User: The target is a TlpA family protein disulfide reductase from unclassified Polynucleobacter, and the binder is a 70-residue minibinder.
Target sequence: MKRYLSMLAATFFMLPAVQASESVKAYQNGTWAQLSKANLGEPLAVHFWGVTCAPCMAEMPQWGKFLSQNKQAKVIFVQVDDVPPEMVQKMLQRAKLQNANNFSVFQPFDDAMRYEVDPQWHGETPITILINKNGQWQRKTGPIQFAALKAWFLKQQ
Starting binder sequence: EEEFKKYKKYFKNFDKDFLEDMKELKEKLEEYIKKESKNGKNGRLSELPRQLERVDEMLYYLAKYRRKKQ

Co-folded model of the target and the binder:
Amino acid sequence: MKRYLSMLAATFFMLPAVQASESVKAYQNGTWAQLSKANLGEPLAVHFWGVTCAPCMAEMPQWGKFLSQNKQAKVIFVQVDDVPPEMVQKMLQRAKLQNANNFSVFQPFDDAMRYEVDPQWHGETPITILINKNGQWQRKTGPIQFAALKAWFLKQQ
Amino acid sequence: EEEFKKYKKYFKNFDKDFLEDMKELKEKLEEYIKKESKNGKNGRLSELPRQLERVDEMLYYLAKYRRKKQ
Repeated sequence: MKRYLSMLAATFFMLPAVQASESVKAYQNGTWAQLSKANLGEPLAVHFWGVTCAPCMAEMPQWGKFLSQNKQAKVIFVQVDDVPPEMVQKMLQRAKLQNANNFSVFQPFDDAMRYEVDPQWHGETPITILINKNGQWQRKTGPIQFAALKAWFLKQQ
Repeated sequence: EEEFKKYKKYFKNFDKDFLEDMKELKEKLEEYIKKESKNGKNGRLSELPRQLERVDEMLYYLAKYRRKKQ
């Protein structure tokens, strides 16, 4: 009597990267200080975006492309809309950013959190904070110019 | 006005899955608003309606853009 070994087409299901603790970290009061302090001596871009922000969503695939083409670039993504975590994860996956360094609020992004970053920021998204290796920083308002961002990172080498 | 031109620039590659995801987000935000209203917790009630308005605006202009592409 024969058994079919061809039925061992293994359906190895890797657990999806929807484990919230590993794929998207919490952003709250004090997180900005932790991020900026932990990256002293290295160029860093911190990109604030939101699922309900049309220009943010339109540019997100280009962020995914940028990271795939610039693997040394250190970029942190912060989602600031108070939305279901699964919607944040869906939008990151669409942009191929699910494995990037992602943070999200799990509460309203209040004035205190905004003010910690830049007192002149009135809540508009997207914005990108560029911090050079010496800790000097600047804010870029609106969708990023990716060629300029690449040049900025290269200049820091 | 200039809002439609702005959205047209942003959504050149209209995509059915994105539209469906934004409709799902709208439903989820509506559920959050109902839940927070019933419980009397007020921390989220100032922000959730603004987010819903932004989603509604996005859905409106995305639908308008799709009609013009056809």

Expert: Everything said here about structure and binding comes from structure-based prediction; none of it has been measured.

User: The starting binder is the first baseline, meaning the best design so far. Trial 1 combines Glu24Gly + Leu25Tyr + Arg54Gln + Val55Leu. Does this variant lose affinity for the target?

Expert: Yes, a large loss of affinity is predicted, so the baseline stays. In the baseline, the binder's helix 2 places Glu24 against the target's Met87, with a salt bridge to Lys90, and Leu25 against Val83 and Met87. On helix 3, Arg54 hydrogen-bonds to Thr52 and forms a salt bridge with Asp81, while Val55 touches Thr52. The model finds no dependable placement for the variant. Gly24 and Gln54 carry no charge, so neither salt bridge could form, which may contribute; the four effects can't be separated.

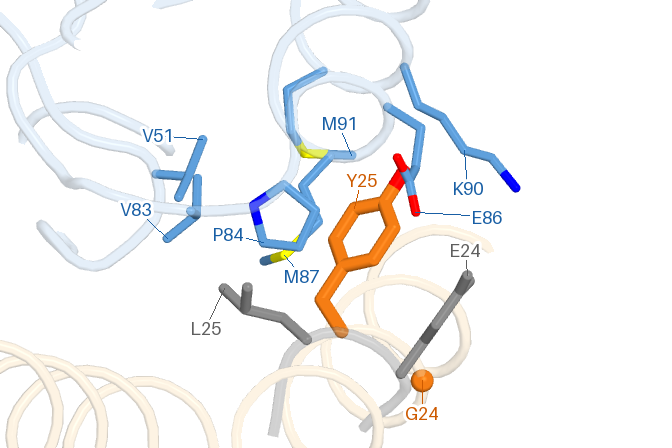
Close-up of Leu25Tyr and Glu24Gly, with old side chains gray, new ones orange, and the target's Val51, Val83, Pro84, Glu86, Met87, Lys90 and Met91 blue. Dashes in these pictures mark polar contacts in a single prediction; some don't hold up in repeat predictions, and the text doesn't count them.

User: Trial 2 is Tyr10Met + Phe18Ile + Leu25Tyr + Arg54His. Could you advise me whether it weakens or strengthens the binder's grip on the target?

Expert: It weakens it, plainly though not drastically, by prediction. The baseline is kept. On helix 1, Met10 keeps Ala54 and Ala58 but trades Pro55 for Met57. On helix 2, Ile18 holds Met91 and gains Met87, yet loses Met57 and Arg94. Tyr25 leaves Met87 for Thr52, Asp81 and Asp82, and hydrogen-bonds to Asp82's backbone. His54 still touches Thr52, without Arg54's hydrogen bond or its salt bridge to Asp81. The whole binder also shifts, and Glu24 loses both Met87 and Lys90. The new contacts apparently don't repay the lost ones, but no single substitution can be blamed.

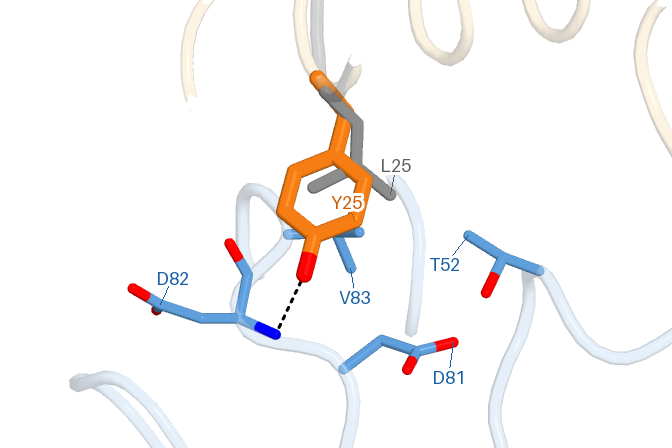
Close-up of Leu25Tyr, with the old binder laid onto the new pose, beside the target's Thr52, Asp81, Asp82 and Val83.

User: Trial 3 is a single substitution on helix 3, Val55Phe. Would it strengthen how the binder grips the target?

Expert: No, the grip is predicted to be much weaker, and the baseline remains. Val55 rests on the target's Thr52, and so does Phe55, so the local contact survives. The change shows up on helix 1, as the binder moves: Tyr7 leaves Ala54 for Pro55 and Pro143, while Tyr10 gives up Ala54 and Pro55 and picks up Pro143. Phe is much bulkier than Val, so it may be pushing the binder out of its better position.

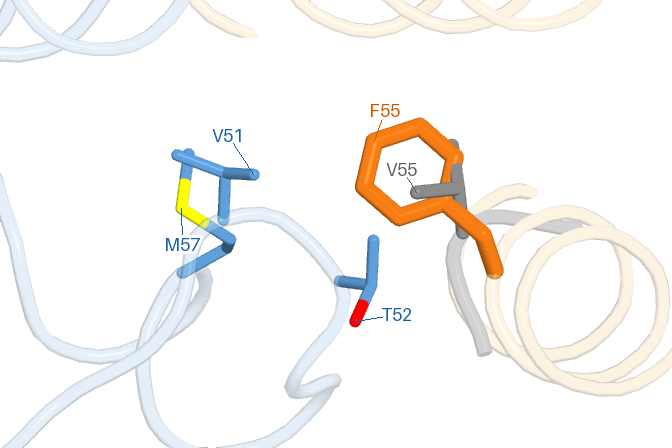
Close-up of Val55Phe, with the old binder laid onto the new pose, near the target's Val51, Thr52 and Met57.

User: Trial 4 takes Asp21Ser + Lys28Asn + Gln51Glu + Arg54Leu. How does the variant stack up against the baseline on binding?

Expert: Far behind it in the predictions, so nothing is carried forward. On helix 2, Asp21 forms a salt bridge with the target's Lys90 and touches Met91, and Lys28 lies against Pro84. On helix 3, Gln51 contacts Thr52, Asp81 and Asp82 and hydrogen-bonds to Asp82's backbone, next to Arg54's links to Thr52 and Asp81. The variant has no reliable modelled position. One likely problem is charge: Glu51 brings a negative group towards two target aspartates just as Leu54 removes a positive one. The other two substitutions may matter too.

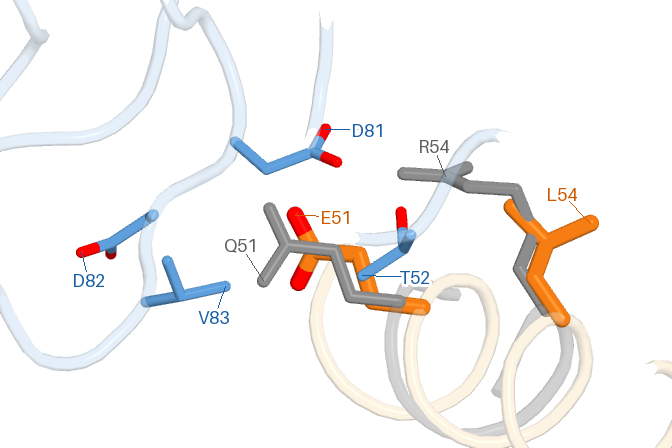
Close-up of Gln51Glu and Arg54Leu, with the variant laid onto the earlier design's pose, near the target's Thr52, Asp81, Asp82 and Val83.

User: Trial 5 is Asp15Glu + Phe18Tyr + Asp21Glu + Leu29Lys. Does this variant lose affinity?

Expert: Yes, a great deal, according to the predictions; the baseline holds. Asp15, in the loop before helix 2, pairs with the target's Arg94, and Asp21 pairs with Lys90. Phe18 sits among Met57, Met91 and Arg94, while Leu29 only grazes Asp82 and Val83. With the substitutions, the model can't place the binder with confidence. Both acids keep their charge but become longer, and Tyr18 adds a polar hydroxyl to a largely greasy spot. That hydroxyl may hurt, but the cause can't be pinned down among four changes.

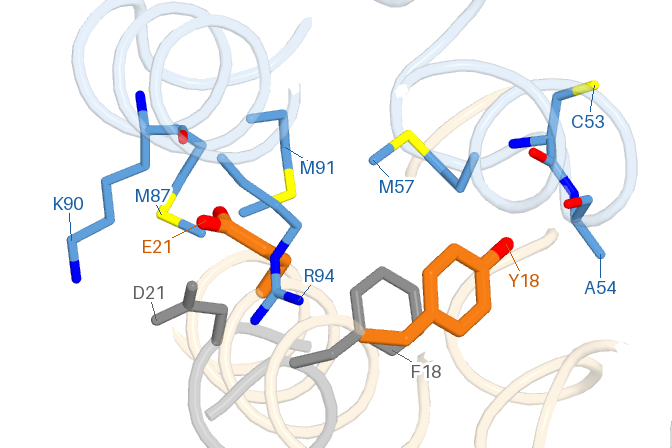
Close-up of Phe18Tyr and Asp21Glu, with the variant laid onto the earlier design's pose, near the target's Cys53, Ala54, Met57, Met87, Lys90, Met91 and Arg94.

User: Trial 6 changes one helix 3 residue, Met58Asp. Does it weaken or strengthen the binder's grip?

Expert: It weakens the predicted grip severely, leaving the baseline in place. Met58 lies against the target's Thr52 and Ala54. With Asp58, no trustworthy docked arrangement emerges. Since this is the only change, the loss belongs to it. A short, charged side chain is probably a poor replacement for a long, greasy one beside Ala54.

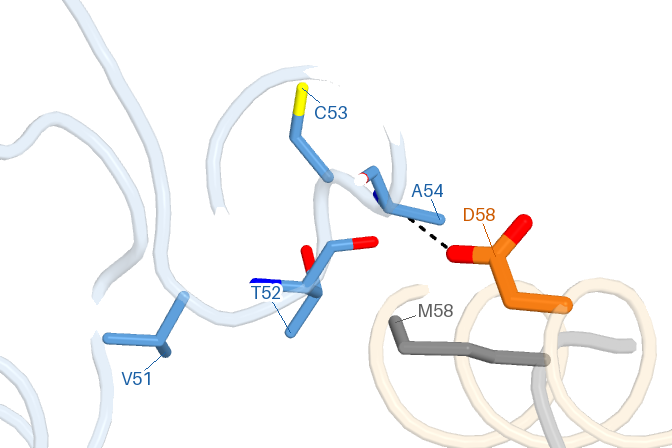
Close-up of Met58Asp near the target's Val51, Thr52, Cys53 and Ala54.

User: Trial 7 is Tyr7Asn, on helix 1. Would it strengthen how the binder grips the target?

Expert: Yes, stronger binding is predicted, and the variant becomes the new baseline. Tyr7 touches the target's Ala54; Asn7 makes no lasting contact, and neighboring Tyr10 loses Ala54 as well. In return, the binder's Asp21, which already pairs with Lys90, gains a salt bridge with Arg94. That extra pairing of opposite charges may outweigh the lost contacts, which would make Tyr7's aromatic ring dispensable here.

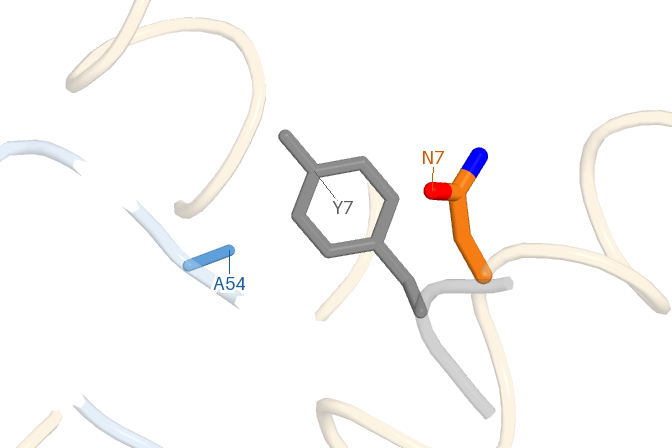
Close-up of Tyr7Asn near the target's Ala54.

User: On that new baseline, trial 8 is Phe18Asp. How does it stack up on binding?

Expert: Far behind, by prediction, so the Asn7 design remains the baseline. Phe18 on helix 2 fills the space by Met57, Met91 and Arg94. Asp18 forms a salt bridge with Arg94 but abandons both methionines. Nearby, Leu25 gains Val51 and Lys28 swaps Pro84 for Met87, while Arg44 loses its packing on Asp82. The likely lesson is that one charge pair can't replace a large aromatic side chain between two methionines.

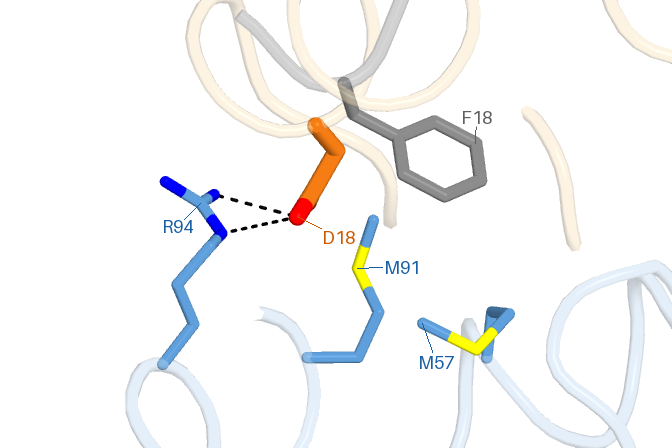
Close-up of Phe18Asp near the target's Met57, Met91 and Arg94.

User: Trial 9 brings Lys6Arg + Asp21Leu + Val55Ala + Met58Phe. Does this variant lose affinity?

Expert: No, it is predicted to gain affinity, and all four substitutions carry forward into the new baseline. Leu21 gives up Asp21's salt bridges with Lys90 and Arg94, but lies along both residues and Met91. Phe58 keeps Met58's contacts with Thr52 and Ala54, Ala55 barely reaches Thr52, and position 6 has no steady contact either way. Elsewhere, Asn13 gains Ala58, Phe14 gains Ala54 and Glu24 packs against Lys90, while Phe11 loses Ala54, Asp15 loses Arg94 and Lys28 loses Pro84. The extra greasy surface at 21 and 58 may help, but the credit can't be divided.

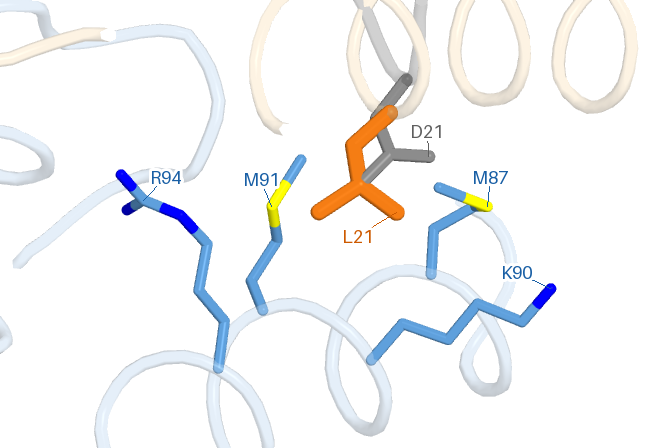
Close-up of Asp21Leu near the target's Met87, Lys90, Met91 and Arg94.

User: Trial 10 is Phe4Thr + Phe14Tyr + Leu25Val + Lys28Asn. Does it weaken or strengthen the grip?

Expert: It weakens it greatly in the predictions, and the baseline stands. Phe14, in the loop between helices 1 and 2, nestles against the target's Ala54, Met57 and Ala58. Leu25 meets Val51, Val83 and Met87; Lys28 touches Met87 and forms a salt bridge with Glu86. Phe4 has no steady target contact. The model loses confidence in where the variant sits. Uncharged Asn28 can't keep the Glu86 salt bridge, a possible part of a loss shared among four substitutions.

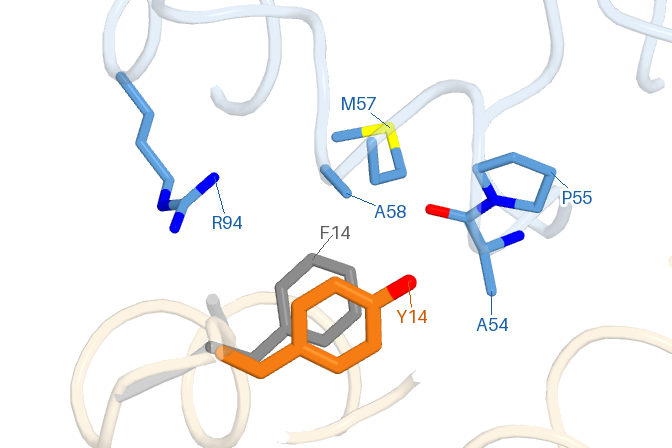
Close-up of Phe14Tyr, with the variant laid onto the earlier design's pose, near the target's Ala54, Pro55, Met57, Ala58 and Arg94.

User: Trial 11 is Phe11Lys, on helix 1. Would it strengthen how the binder grips the target?

Expert: No, it is predicted to weaken the grip badly, so Phe11 stays in the baseline. Phe11 only brushes Ala54, and Lys11 has no steady contact. Meanwhile the binder gains interactions: Asn13's side chain hydrogen-bonds to Ala58's backbone, Asn13's own backbone hydrogen-bonds to Arg94, and Asp15 pairs with Arg94. These contacts don't explain so large a loss.

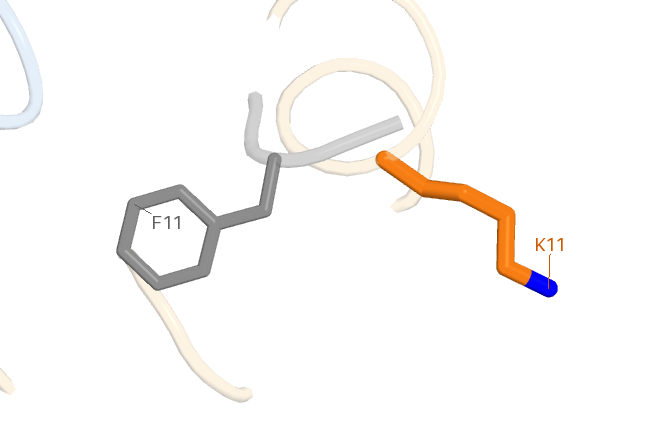
Close-up of Phe11Lys, with the old binder laid onto the new pose and no target residue close enough to be drawn.

User: Trial 12 is Asp17Glu, at helix 2. How does it stack up against the baseline?

Expert: Roughly level in the predictions, so the baseline is unchanged. Neither Asp17 nor Glu17 has a steady contact with the target. The substitution also keeps the negative charge, adding only a little length, so a neutral result is unsurprising.

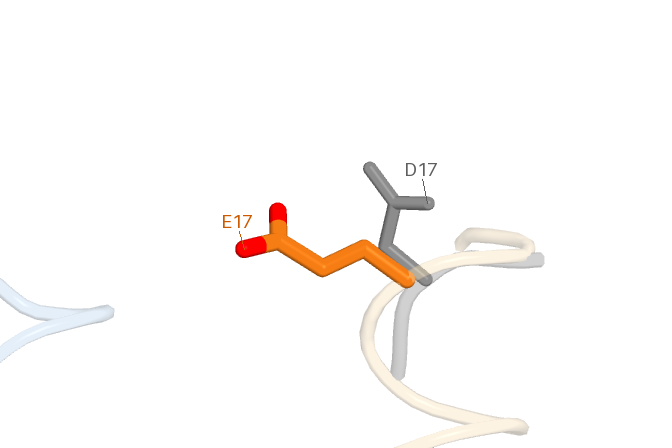
Close-up of Asp17Glu, with no target residue close enough to be drawn.

User: Trial 13 is Phe14Tyr + Glu24Val + Leu48Pro + Arg54Lys. Does this variant lose affinity?

Expert: Yes, heavily, by prediction; the baseline survives. Phe14 contacts Ala54, Met57 and Ala58. Glu24 packs on Met87 and Lys90 and pairs with Lys90's charge. On helix 3, Leu48 just grazes Asp82, while Arg54 packs on Thr52 and hydrogen-bonds to both its side chain and its backbone. The variant's predicted placement is unreliable. Val24 can't form the salt bridge with Lys90, which may be one cost, but the contacts don't isolate a culprit.

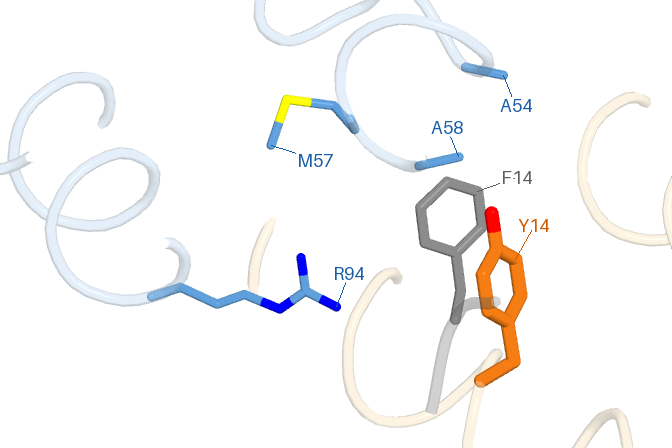
Close-up of Phe14Tyr, with the variant laid onto the earlier design's pose, near the target's Ala54, Met57, Ala58 and Arg94.

User: Trial 14 is Leu21Ile + Glu24Asp + Leu25Val + Arg44Tyr. Does it weaken or strengthen the grip?

Expert: It is predicted to weaken it a great deal, so the baseline stays. Ile21 keeps Lys90, Met91 and Arg94. Asp24 keeps the salt bridge to Lys90 but not the packing on it and Met87, and Val25 loses Val83. On helix 3, Arg44 pairs with Asp82 and hydrogen-bonds to Phe106's backbone; Tyr44 has only Pro108. Lys28 also loses Glu86, and Gln51 loses Val83, though Asp15 gains Arg94. Uncharged Tyr44 can't pair with Asp82, which may matter, alongside the shorter side chains at 24 and 25.

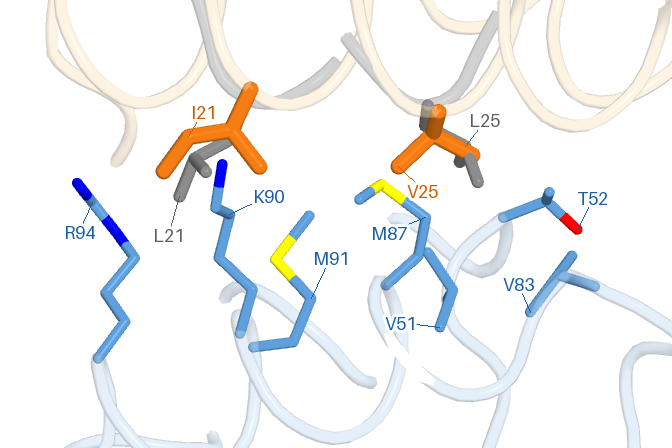
Close-up of Leu21Ile and Leu25Val near the target's Val51, Thr52, Val83, Met87, Lys90, Met91 and Arg94.

User: Trial 15 is Phe58Leu, alone. Would it strengthen how the binder grips the target?

Expert: No, a much weaker grip is predicted, and Phe58 is retained. Phe58 packs on Thr52 and Ala54, which Leu58 scarcely reaches. Lys28 loses its contact and salt bridge with Glu86, and Gln51 loses its hydrogen bond to Thr52; Asp15's new salt bridge with Arg94 doesn't make up for this. Leu is shorter than either Phe or the original Met, so it probably leaves this spot underfilled.

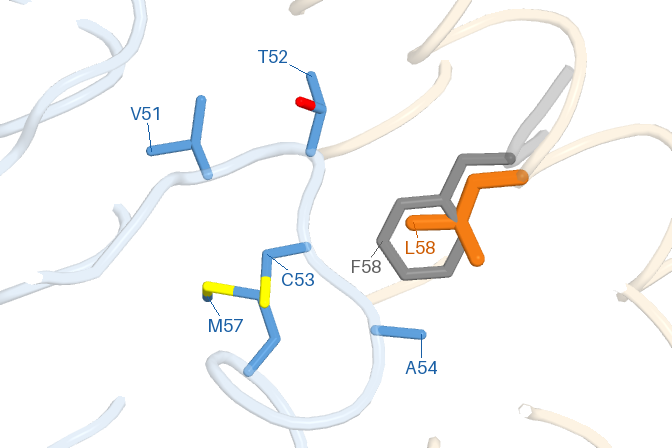
Close-up of Phe58Leu near the target's Val51, Thr52, Cys53, Ala54 and Met57.

User: Trial 16 is Gln51Val, on helix 3. How does it stack up on binding?

Expert: About level with the baseline, by prediction, so it isn't adopted. Gln51 hydrogen-bonds to Thr52 and to Asp82's backbone, and packs on Asp81 and Val83. Val51 only skims these residues, and Lys28 loses Glu86. However, Arg54 gains a salt bridge with Asp81, which may offset what is lost.

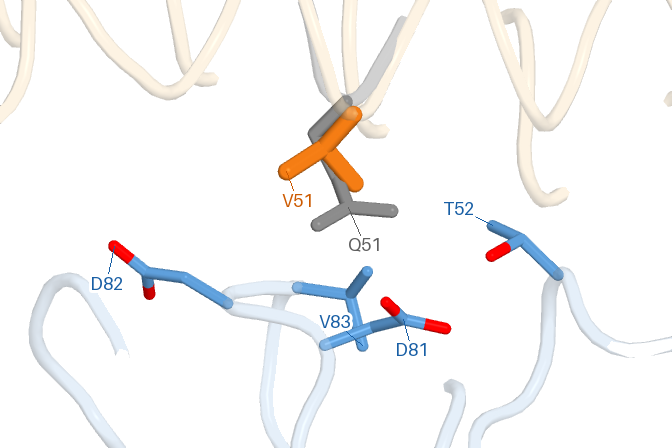
Close-up of Gln51Val near the target's Thr52, Asp81, Asp82 and Val83.

User: Which design is the overall best, then?

Expert: The one from trial 9, predicted to bind better than the start. It carries Lys6Arg, Tyr7Asn, Asp21Leu, Val55Ala and Met58Phe.
Final binder sequence: EEEFKRNKKYFKNFDKDFLELMKELKEKLEEYIKKESKNGKNGRLSELPRQLERADEFLYYLAKYRRKKQ

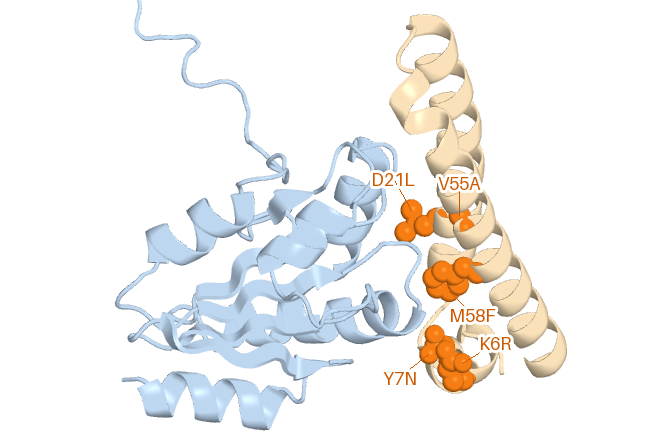
The whole final complex, with the target pale blue, the binder pale orange, and side chains that differ from the start shown as orange spheres.

User: What does this target want from a binder?

Expert: The predictions favor a greasy core with charges around it. Position 18 needs a large aromatic side chain against Met57 and Met91: Asp alone fails there, and Ile and Tyr appear only in losing combinations. Position 58 needs a long or aromatic greasy side chain by Thr52 and Ala54; Phe sits in the best design, while Asp and Leu each fail alone. Phe14, beside Ala54, Met57 and Ala58, and Leu25, beside Val51, Val83 and Met87, also look worth keeping, though their replacements were only tested in groups.

Leu suits position 21 along Lys90, Met91 and Arg94, but its share of the gain is unknown. Position 55 calls for something small: Phe alone is costly, while Ala is tolerated in the best design.

Around that core, the favored charges match the target's: Glu24 for Lys90, Lys28 for Glu86 and Arg44 for Asp82, with Arg54 holding Thr52. Support for these is weaker, because every replacement came in a group. Position 51 is more forgiving, since Val holds level, and position 7 does better with Asn than Tyr.

Avoid putting a charge in the greasy core, or bulk at 55. Don't judge a design by a single new salt bridge either: Asp15 pairs with Arg94 in several variants predicted to bind far worse. And keep Phe11, even though its contacts don't show why it matters.